User: The target is a bacterial translation initiation factor.
Target sequence: MSLKRLGGGKAVSIVTGLALETDDLKELCRLLKQKCGVGGTVKDFTIEIQGDKRTIIQTELEKKGFRVKLAGG
Starting binder: PRRDVEELIREVREFISVLENSDDERLAQRYRRKLERKIEEVKDRILREFPKYEPYFRHMDTVLNEFKNGDIPKENVVNVLKFFERKLSKLL

Modelled complex:
């Protein structure tokens, strides 16, 4: 699982490398939005969360048993 | 594009086997390139018949690029490859 942040005007935390069906992706996105207190969306097999929430996201993903690698920095 | 799908599945399975059975990074990157070349060869013919499969190919492109750059754990690559294989198998 890769977790990265886009630079520029507003930060976005991006979760890639998910091998999940659509319903499971939507449920994971809902949980991450809830835990981070921000908006987010599922785009194909990627979850985008507003802001730099990488630490919170990593913690929640690891609780669910995912292997997480911070990419790009 | 049944033959194209079968060939792509075979290439996916070969890469999975290399990742599961070897710690040789150079070999793994060689098989990543082999899979990328096969996708480039057959993707347009497959998507012409099955355009709804485009997100699966885009997902695989993202994961293969992350593997190339060392940005994704090997175990996650295997999981996405197995997912891709299952979706491709439904076309047979």
């Amino acid at each position: 699982m890769s977790l990265k942040r886009l630079g520029g005007g507003k930060a976005v935390s991006i979760v890639t490398g998910l091998a999940l069906e659509t319903d499971d992706l939507k449920e994971l996105c809902r949980l991450l939005k809830q835990k981070c207190g921000v908006g987010g969306t599922v785009k194909d097999f990627t979850i985008e969360i507003q802001g730099d929430k990488r630490t919170i996201i990593q913690t929640e993903l690891e609780k669910k048993g995912f292997r997480v690698k911070l990419a790009g920095g | 594009p049944r033959r194209d799908v079968e060939e792509l599945i075979r290439e996916v399975r070969e890469f999975i086997s290399v990742l599961e059975n070897s710690d040789d990074e150079r070999l793994a990157q060689r098989y990543r390139r082999k899979l990328e070349r096969k996708i480039e060869e057959v993707k347009d013919r497959i998507l012409r018949e099955f355009p709804k499969y485009e997100p699966y190919f885009r997902h695989m492109d993202t994961v293969l690029n992350e593997f190339k750059n060392g940005d994704i754990p090997k175990e996650n690559v295997v999981n996405v490859l197995k997912f891709f294989e299952r979706k491709l198998s439904k076309l047979l």
All structures and binding effects here are computed, not measured.

Does mutating the binder's proline 55 to tryptophan and phenylalanine 83 to tyrosine impair binding?

Expert: Yes, predicted binding is severely impaired, and no reliable complex emerges. In the starting binder, Pro55 on helix 3 grazes the target's Asp44 and Phe45, while Phe83 on helix 4 rests against its Ala19, Leu20, Glu21 and Phe45. Either the bulky tryptophan or the added hydroxyl could be responsible.

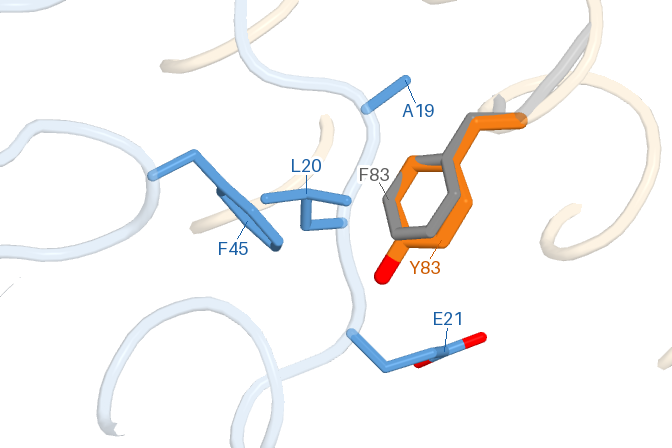
Phenylalanine 83 to tyrosine, overlaid on the earlier pose, with the old side chain gray, the new orange, and target Ala19, Leu20, Glu21 and Phe45 blue. Dashes in these pictures mark polar contacts in a single prediction; the text counts only contacts that most of the models share.

User: What happens when the binder carries glutamate 66 to aspartate?

Expert: Predicted binding stays about level. The shorter acid on helix 3 keeps the hydrogen bond to the target's Thr16 and adds a salt bridge to its Lys4, without clear benefit. Glu66 stays.

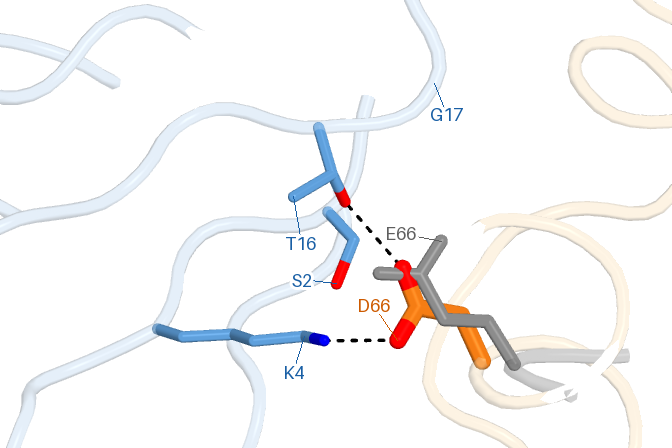
Glutamate 66 to aspartate, with target Lys4 and Thr16.

User: Give me a call on proline 73 to leucine: keep, cut, or indifferent?

Expert: Keep; predicted binding improves. In this binder loop, proline lies against the target's Lys69, whereas leucine also reaches Arg67, probably covering the nonpolar stems of both. The binder's Glu66 also settles against the target's Thr16. This is now the best design so far.

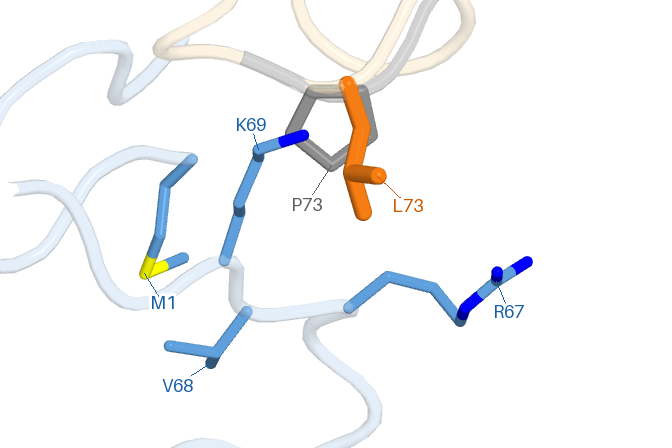
Proline 73 to leucine, with target Arg67 and Lys69.

User: True or false: relative to the best design so far, histidine 59 to leucine would favor binding.

Expert: False; it is predicted to disfavor binding. Leucine, on helix 3, still touches the target's Phe45 and picks up Gly17, but cannot make histidine's hydrogen bond to the Leu18 backbone, a likely cost. The binder's Glu66, Val80 and Phe83 also lose some packing.

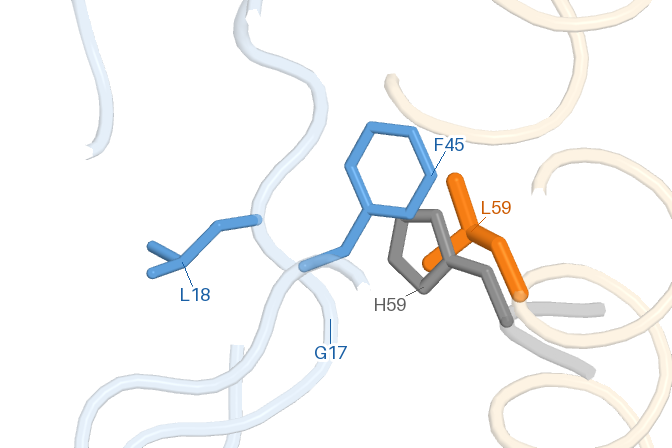
Histidine 59 to leucine, with target Gly17, Leu18 and Phe45.

User: Do proline 55 to phenylalanine and asparagine 76 to glutamine together impair binding?

Expert: Yes, drastically in the prediction, which finds no dependable binding mode. Asn76, on helix 4, hydrogen-bonds to the target backbone at Met1 and Arg67. A longer amide might misalign those bonds, or the ring at 55 might crowd the interface.

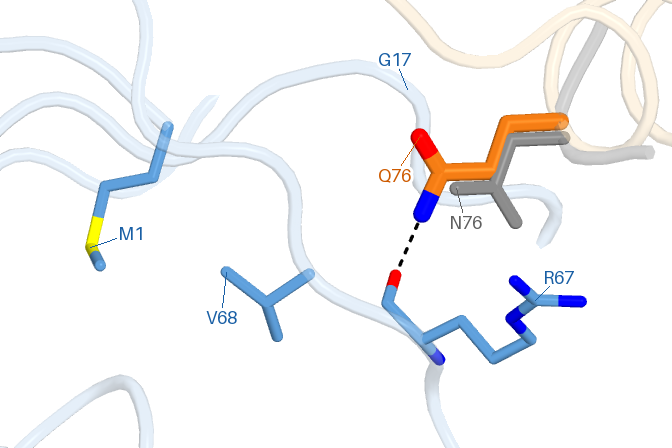
Asparagine 76 to glutamine, with target Met1 and Arg67.

User: What happens with histidine 59 to tyrosine plus valine 80 to proline?

Expert: Binding probably deteriorates sharply, as the binder cannot be placed with confidence. Tyrosine may be too long for histidine's bond to the target's Leu18. Proline could distort helix 4 where Val80 meets the target's Gly17. The two effects cannot be separated.

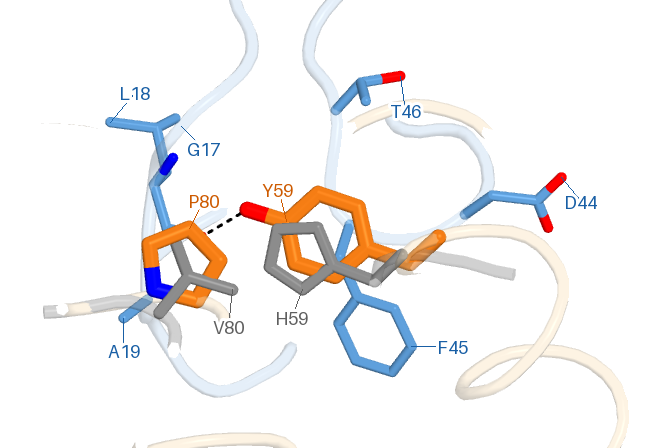
Histidine 59 to tyrosine and valine 80 to proline, with target Gly17, Leu18 and Phe45.

User: Keep, cut, or indifferent on leucine 73 to isoleucine?

Expert: Cut; predicted binding worsens. Both isomers touch the target's Arg67 and Lys69, so the contacts don't explain it. Branching nearer the backbone may suit this loop less well.

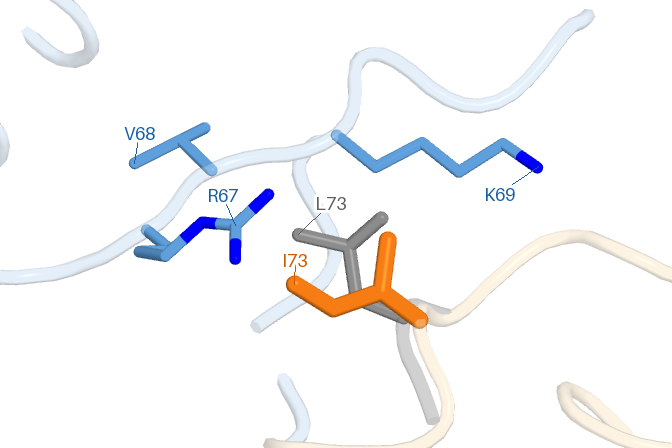
Leucine 73 to isoleucine, with target Arg67 and Lys69.

User: True or false: aspartate 71 to glutamate would favor binding.

Expert: False; predicted binding is essentially unaffected. This loop residue keeps its backbone hydrogen bond to the target's Ser2 and its contact with Ala71. The longer acid gains a salt bridge to Lys4, perhaps too exposed to water to matter. Asp71 stays.

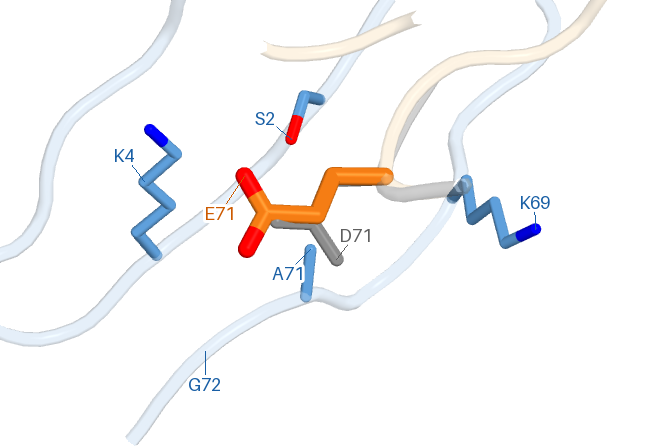
Aspartate 71 to glutamate, with target Ser2, Lys4 and Ala71.

User: Does glutamate 66 to glutamine impair binding?

Expert: Yes, modelled binding is impaired. Glutamine still hydrogen-bonds to the target's Thr16 but no longer packs against it, and the binder's Asp71 loses its bond to the target's Ser2. Since aspartate is tolerated, negative charge near the target's Lys4 probably matters more than length.

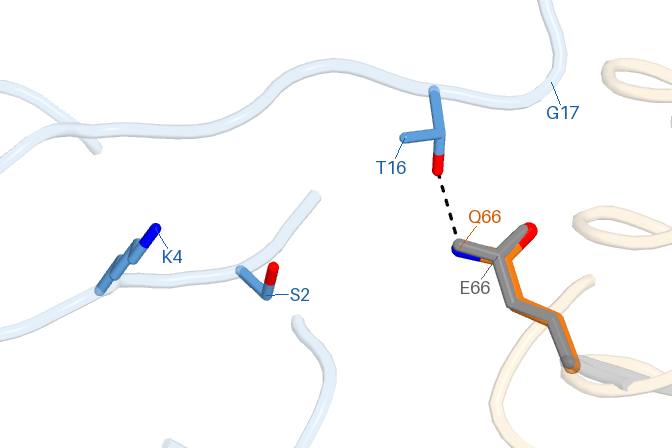
Glutamate 66 to glutamine, with target Lys4 and Thr16.

User: What happens with proline 55 to serine?

Expert: Binding probably improves, making this the best design so far. Like proline, serine only brushes the target's Asp44 and Phe45, so the contacts offer no explanation. A small, less rigid residue may let helix 3 settle better.

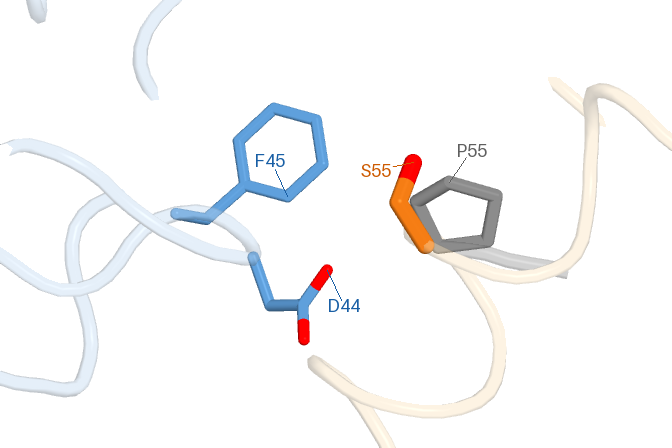
Proline 55 to serine, with target Asp44 and Phe45.

User: What is your call on asparagine 79 to tyrosine?

Expert: Cut; predicted binding worsens greatly. Either residue, on helix 4, makes only glancing contact with the target's Ala19. The binder's Arg58 stops packing against the target's Asp44, but that hardly accounts for so large a drop.

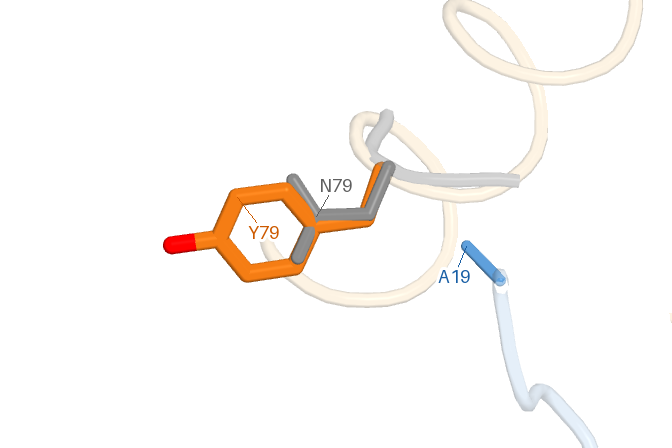
Asparagine 79 to tyrosine, with target Ala19.

User: True or false: valine 80 to aspartate would favor binding.

Expert: False; it is predicted to disfavor binding strongly, leaving no credible complex. Valine fits against the target's Gly17, which has no side chain. Aspartate would probably bury a charge there without a partner.

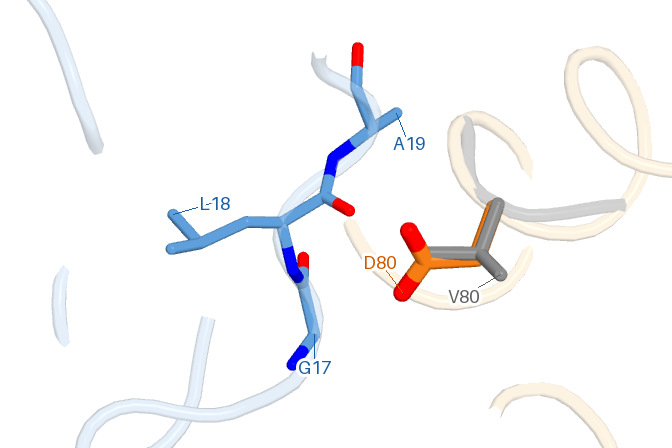
Valine 80 to aspartate, overlaid on the earlier pose, with target Gly17, Leu18 and Ala19.

User: Does phenylalanine 83 to glutamine impair binding?

Expert: Yes, predicted binding is badly impaired. Glutamine keeps contact with the target's Ala19 and hydrogen-bonds to the Leu20 backbone, but gives up the ring's packing on Leu20, Glu21 and Phe45. The binder's His59 shifts its bond from the target's Leu18 to Gly17, while its Glu66 and Asp71 lose their links to Lys4 and Ser2. The ring seems to anchor the whole interface.

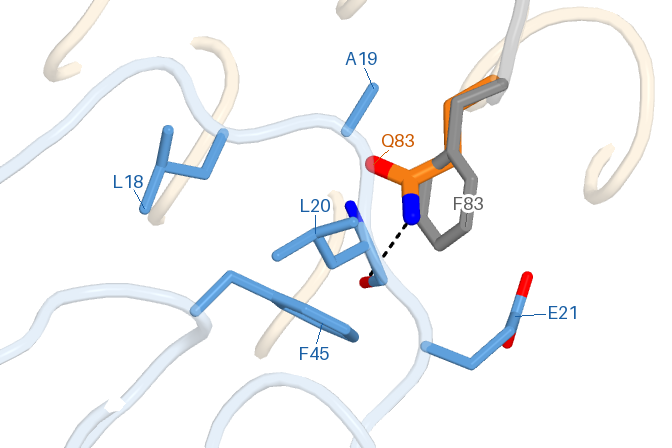
Phenylalanine 83 to glutamine, with target Ala19, Leu20, Glu21 and Phe45.

User: What happens with valine 80 to leucine?

Expert: Binding probably deteriorates steeply, with no trustworthy docked arrangement. Leucine is nonpolar like valine but larger, so the space over the target's Gly17 appears to restrict size as well as charge.

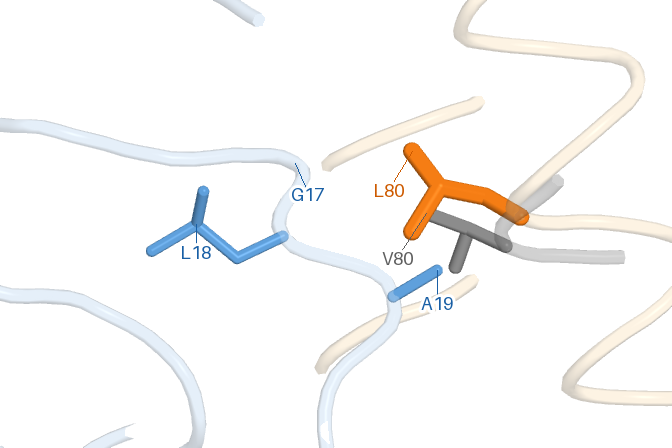
Valine 80 to leucine, with target Gly17, Leu18 and Ala19.

User: Keep, cut, or indifferent on isoleucine 72 to arginine with valine 80 to isoleucine?

Expert: Cut; predicted binding is far worse, and the binder's position becomes uncertain. Its loop residue Ile72 only skims the target's Gly17 and Lys69. Arginine could be repelled by that lysine, or isoleucine could overfill the space at 80; neither is tried alone.

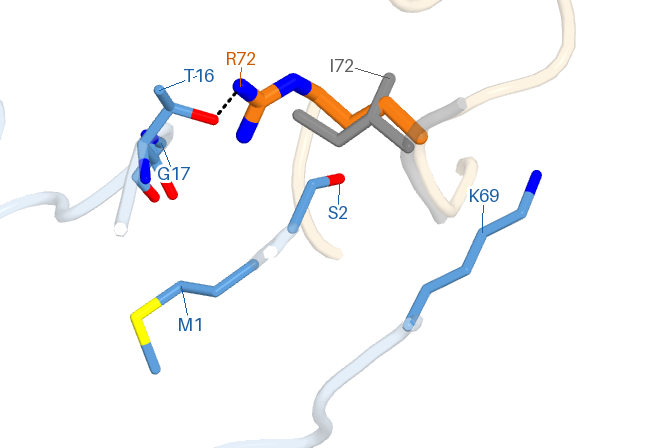
Isoleucine 72 to arginine, with target Gly17 and Lys69.

User: True or false: glutamate 54 to arginine with lysine 87 to histidine would favor binding.

Expert: True, in the prediction, and this mutant becomes the best design so far. On helix 4, His87 replaces lysine's salt bridge to the target's Glu21 with a hydrogen bond. Position 54, on helix 3, has no lasting target contact either way, but neighboring Ser55 now hydrogen-bonds to the target's Asp44. Arginine may suit that acidic neighborhood, though either mutation could supply the gain.

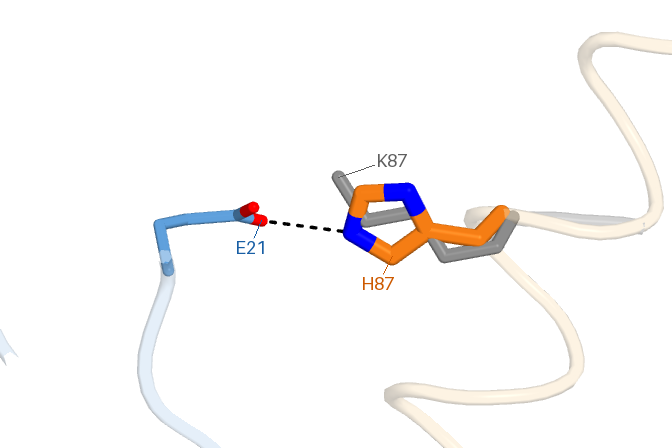
Lysine 87 to histidine, with target Glu21.

User: Do histidine 59 to threonine and phenylalanine 83 to tyrosine impair binding?

Expert: Yes, predicted binding suffers heavily, and no convincing complex forms. Both original rings touch the target's Phe45. Threonine may be too short to bond to its Leu18 backbone, and tyrosine's hydroxyl may not fit. Both mutants carrying Tyr83 fare badly, but each has another mutation.

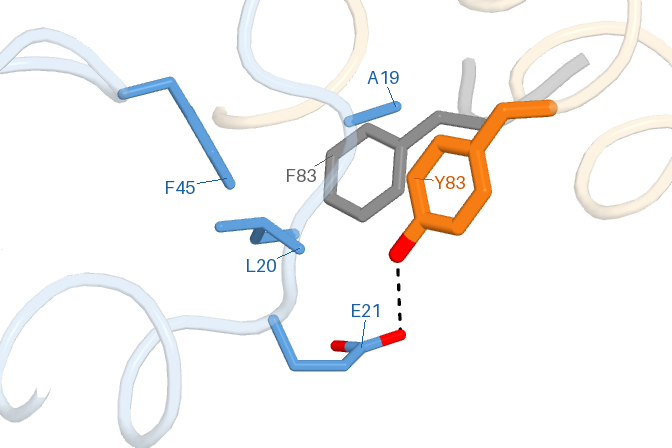
Phenylalanine 83 to tyrosine, with target Ala19, Leu20, Glu21 and Phe45.

User: Which design is best overall, and what does this target want?

Expert: The best carries proline 73 to leucine, proline 55 to serine, glutamate 54 to arginine and lysine 87 to histidine. It is predicted to bind far better than the starting binder, with a confidently modelled interface.

Final sequence: PRRDVEELIREVREFISVLENSDDERLAQRYRRKLERKIEEVKDRILREFPKYRSYFRHMDTVLNEFKNGDILKENVVNVLKFFERHLSKLL

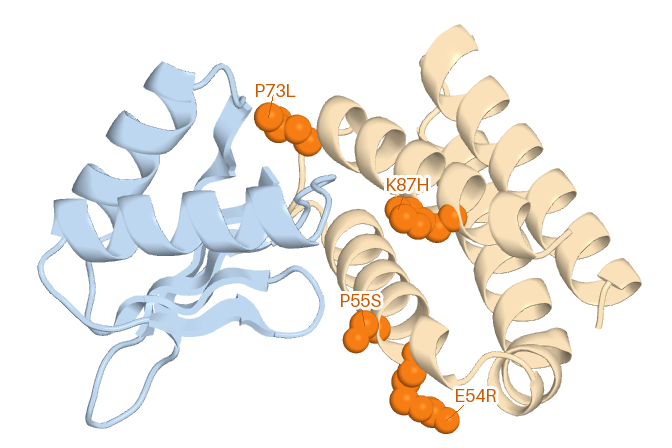
The final complex, with the target pale blue, the binder pale orange and the mutated side chains as orange spheres.

The predictions favor a closely fitted center on the target's loop from Gly17 to Glu21 and on its Phe45. The binder supplies a nonpolar ring at Phe83, a compact nonpolar side chain at Val80, and a ring that hydrogen-bonds to backbone at His59.

Around that center, they favor leucine at 73 across the target's Arg67 and Lys69, an acid at 66 near its Thr16 and Lys4, and a small serine at 55 by its Asp44. Arg54 and His87 are supported only as a pair. The binder also retains Asn76's bonds to the target backbone, Tyr56 against Phe45, and salt bridges from Arg58 to Asp44 and Glu75 to Arg67, none tested individually.

The predictions argue against charge or extra bulk at 80, glutamine at 83 or 66, leucine at 59, isoleucine at 73 and tyrosine at 79. Large rings at 55 are suspect, though seen only in double mutants. An added salt bridge to the target's Lys4 brings no clear predicted gain by itself.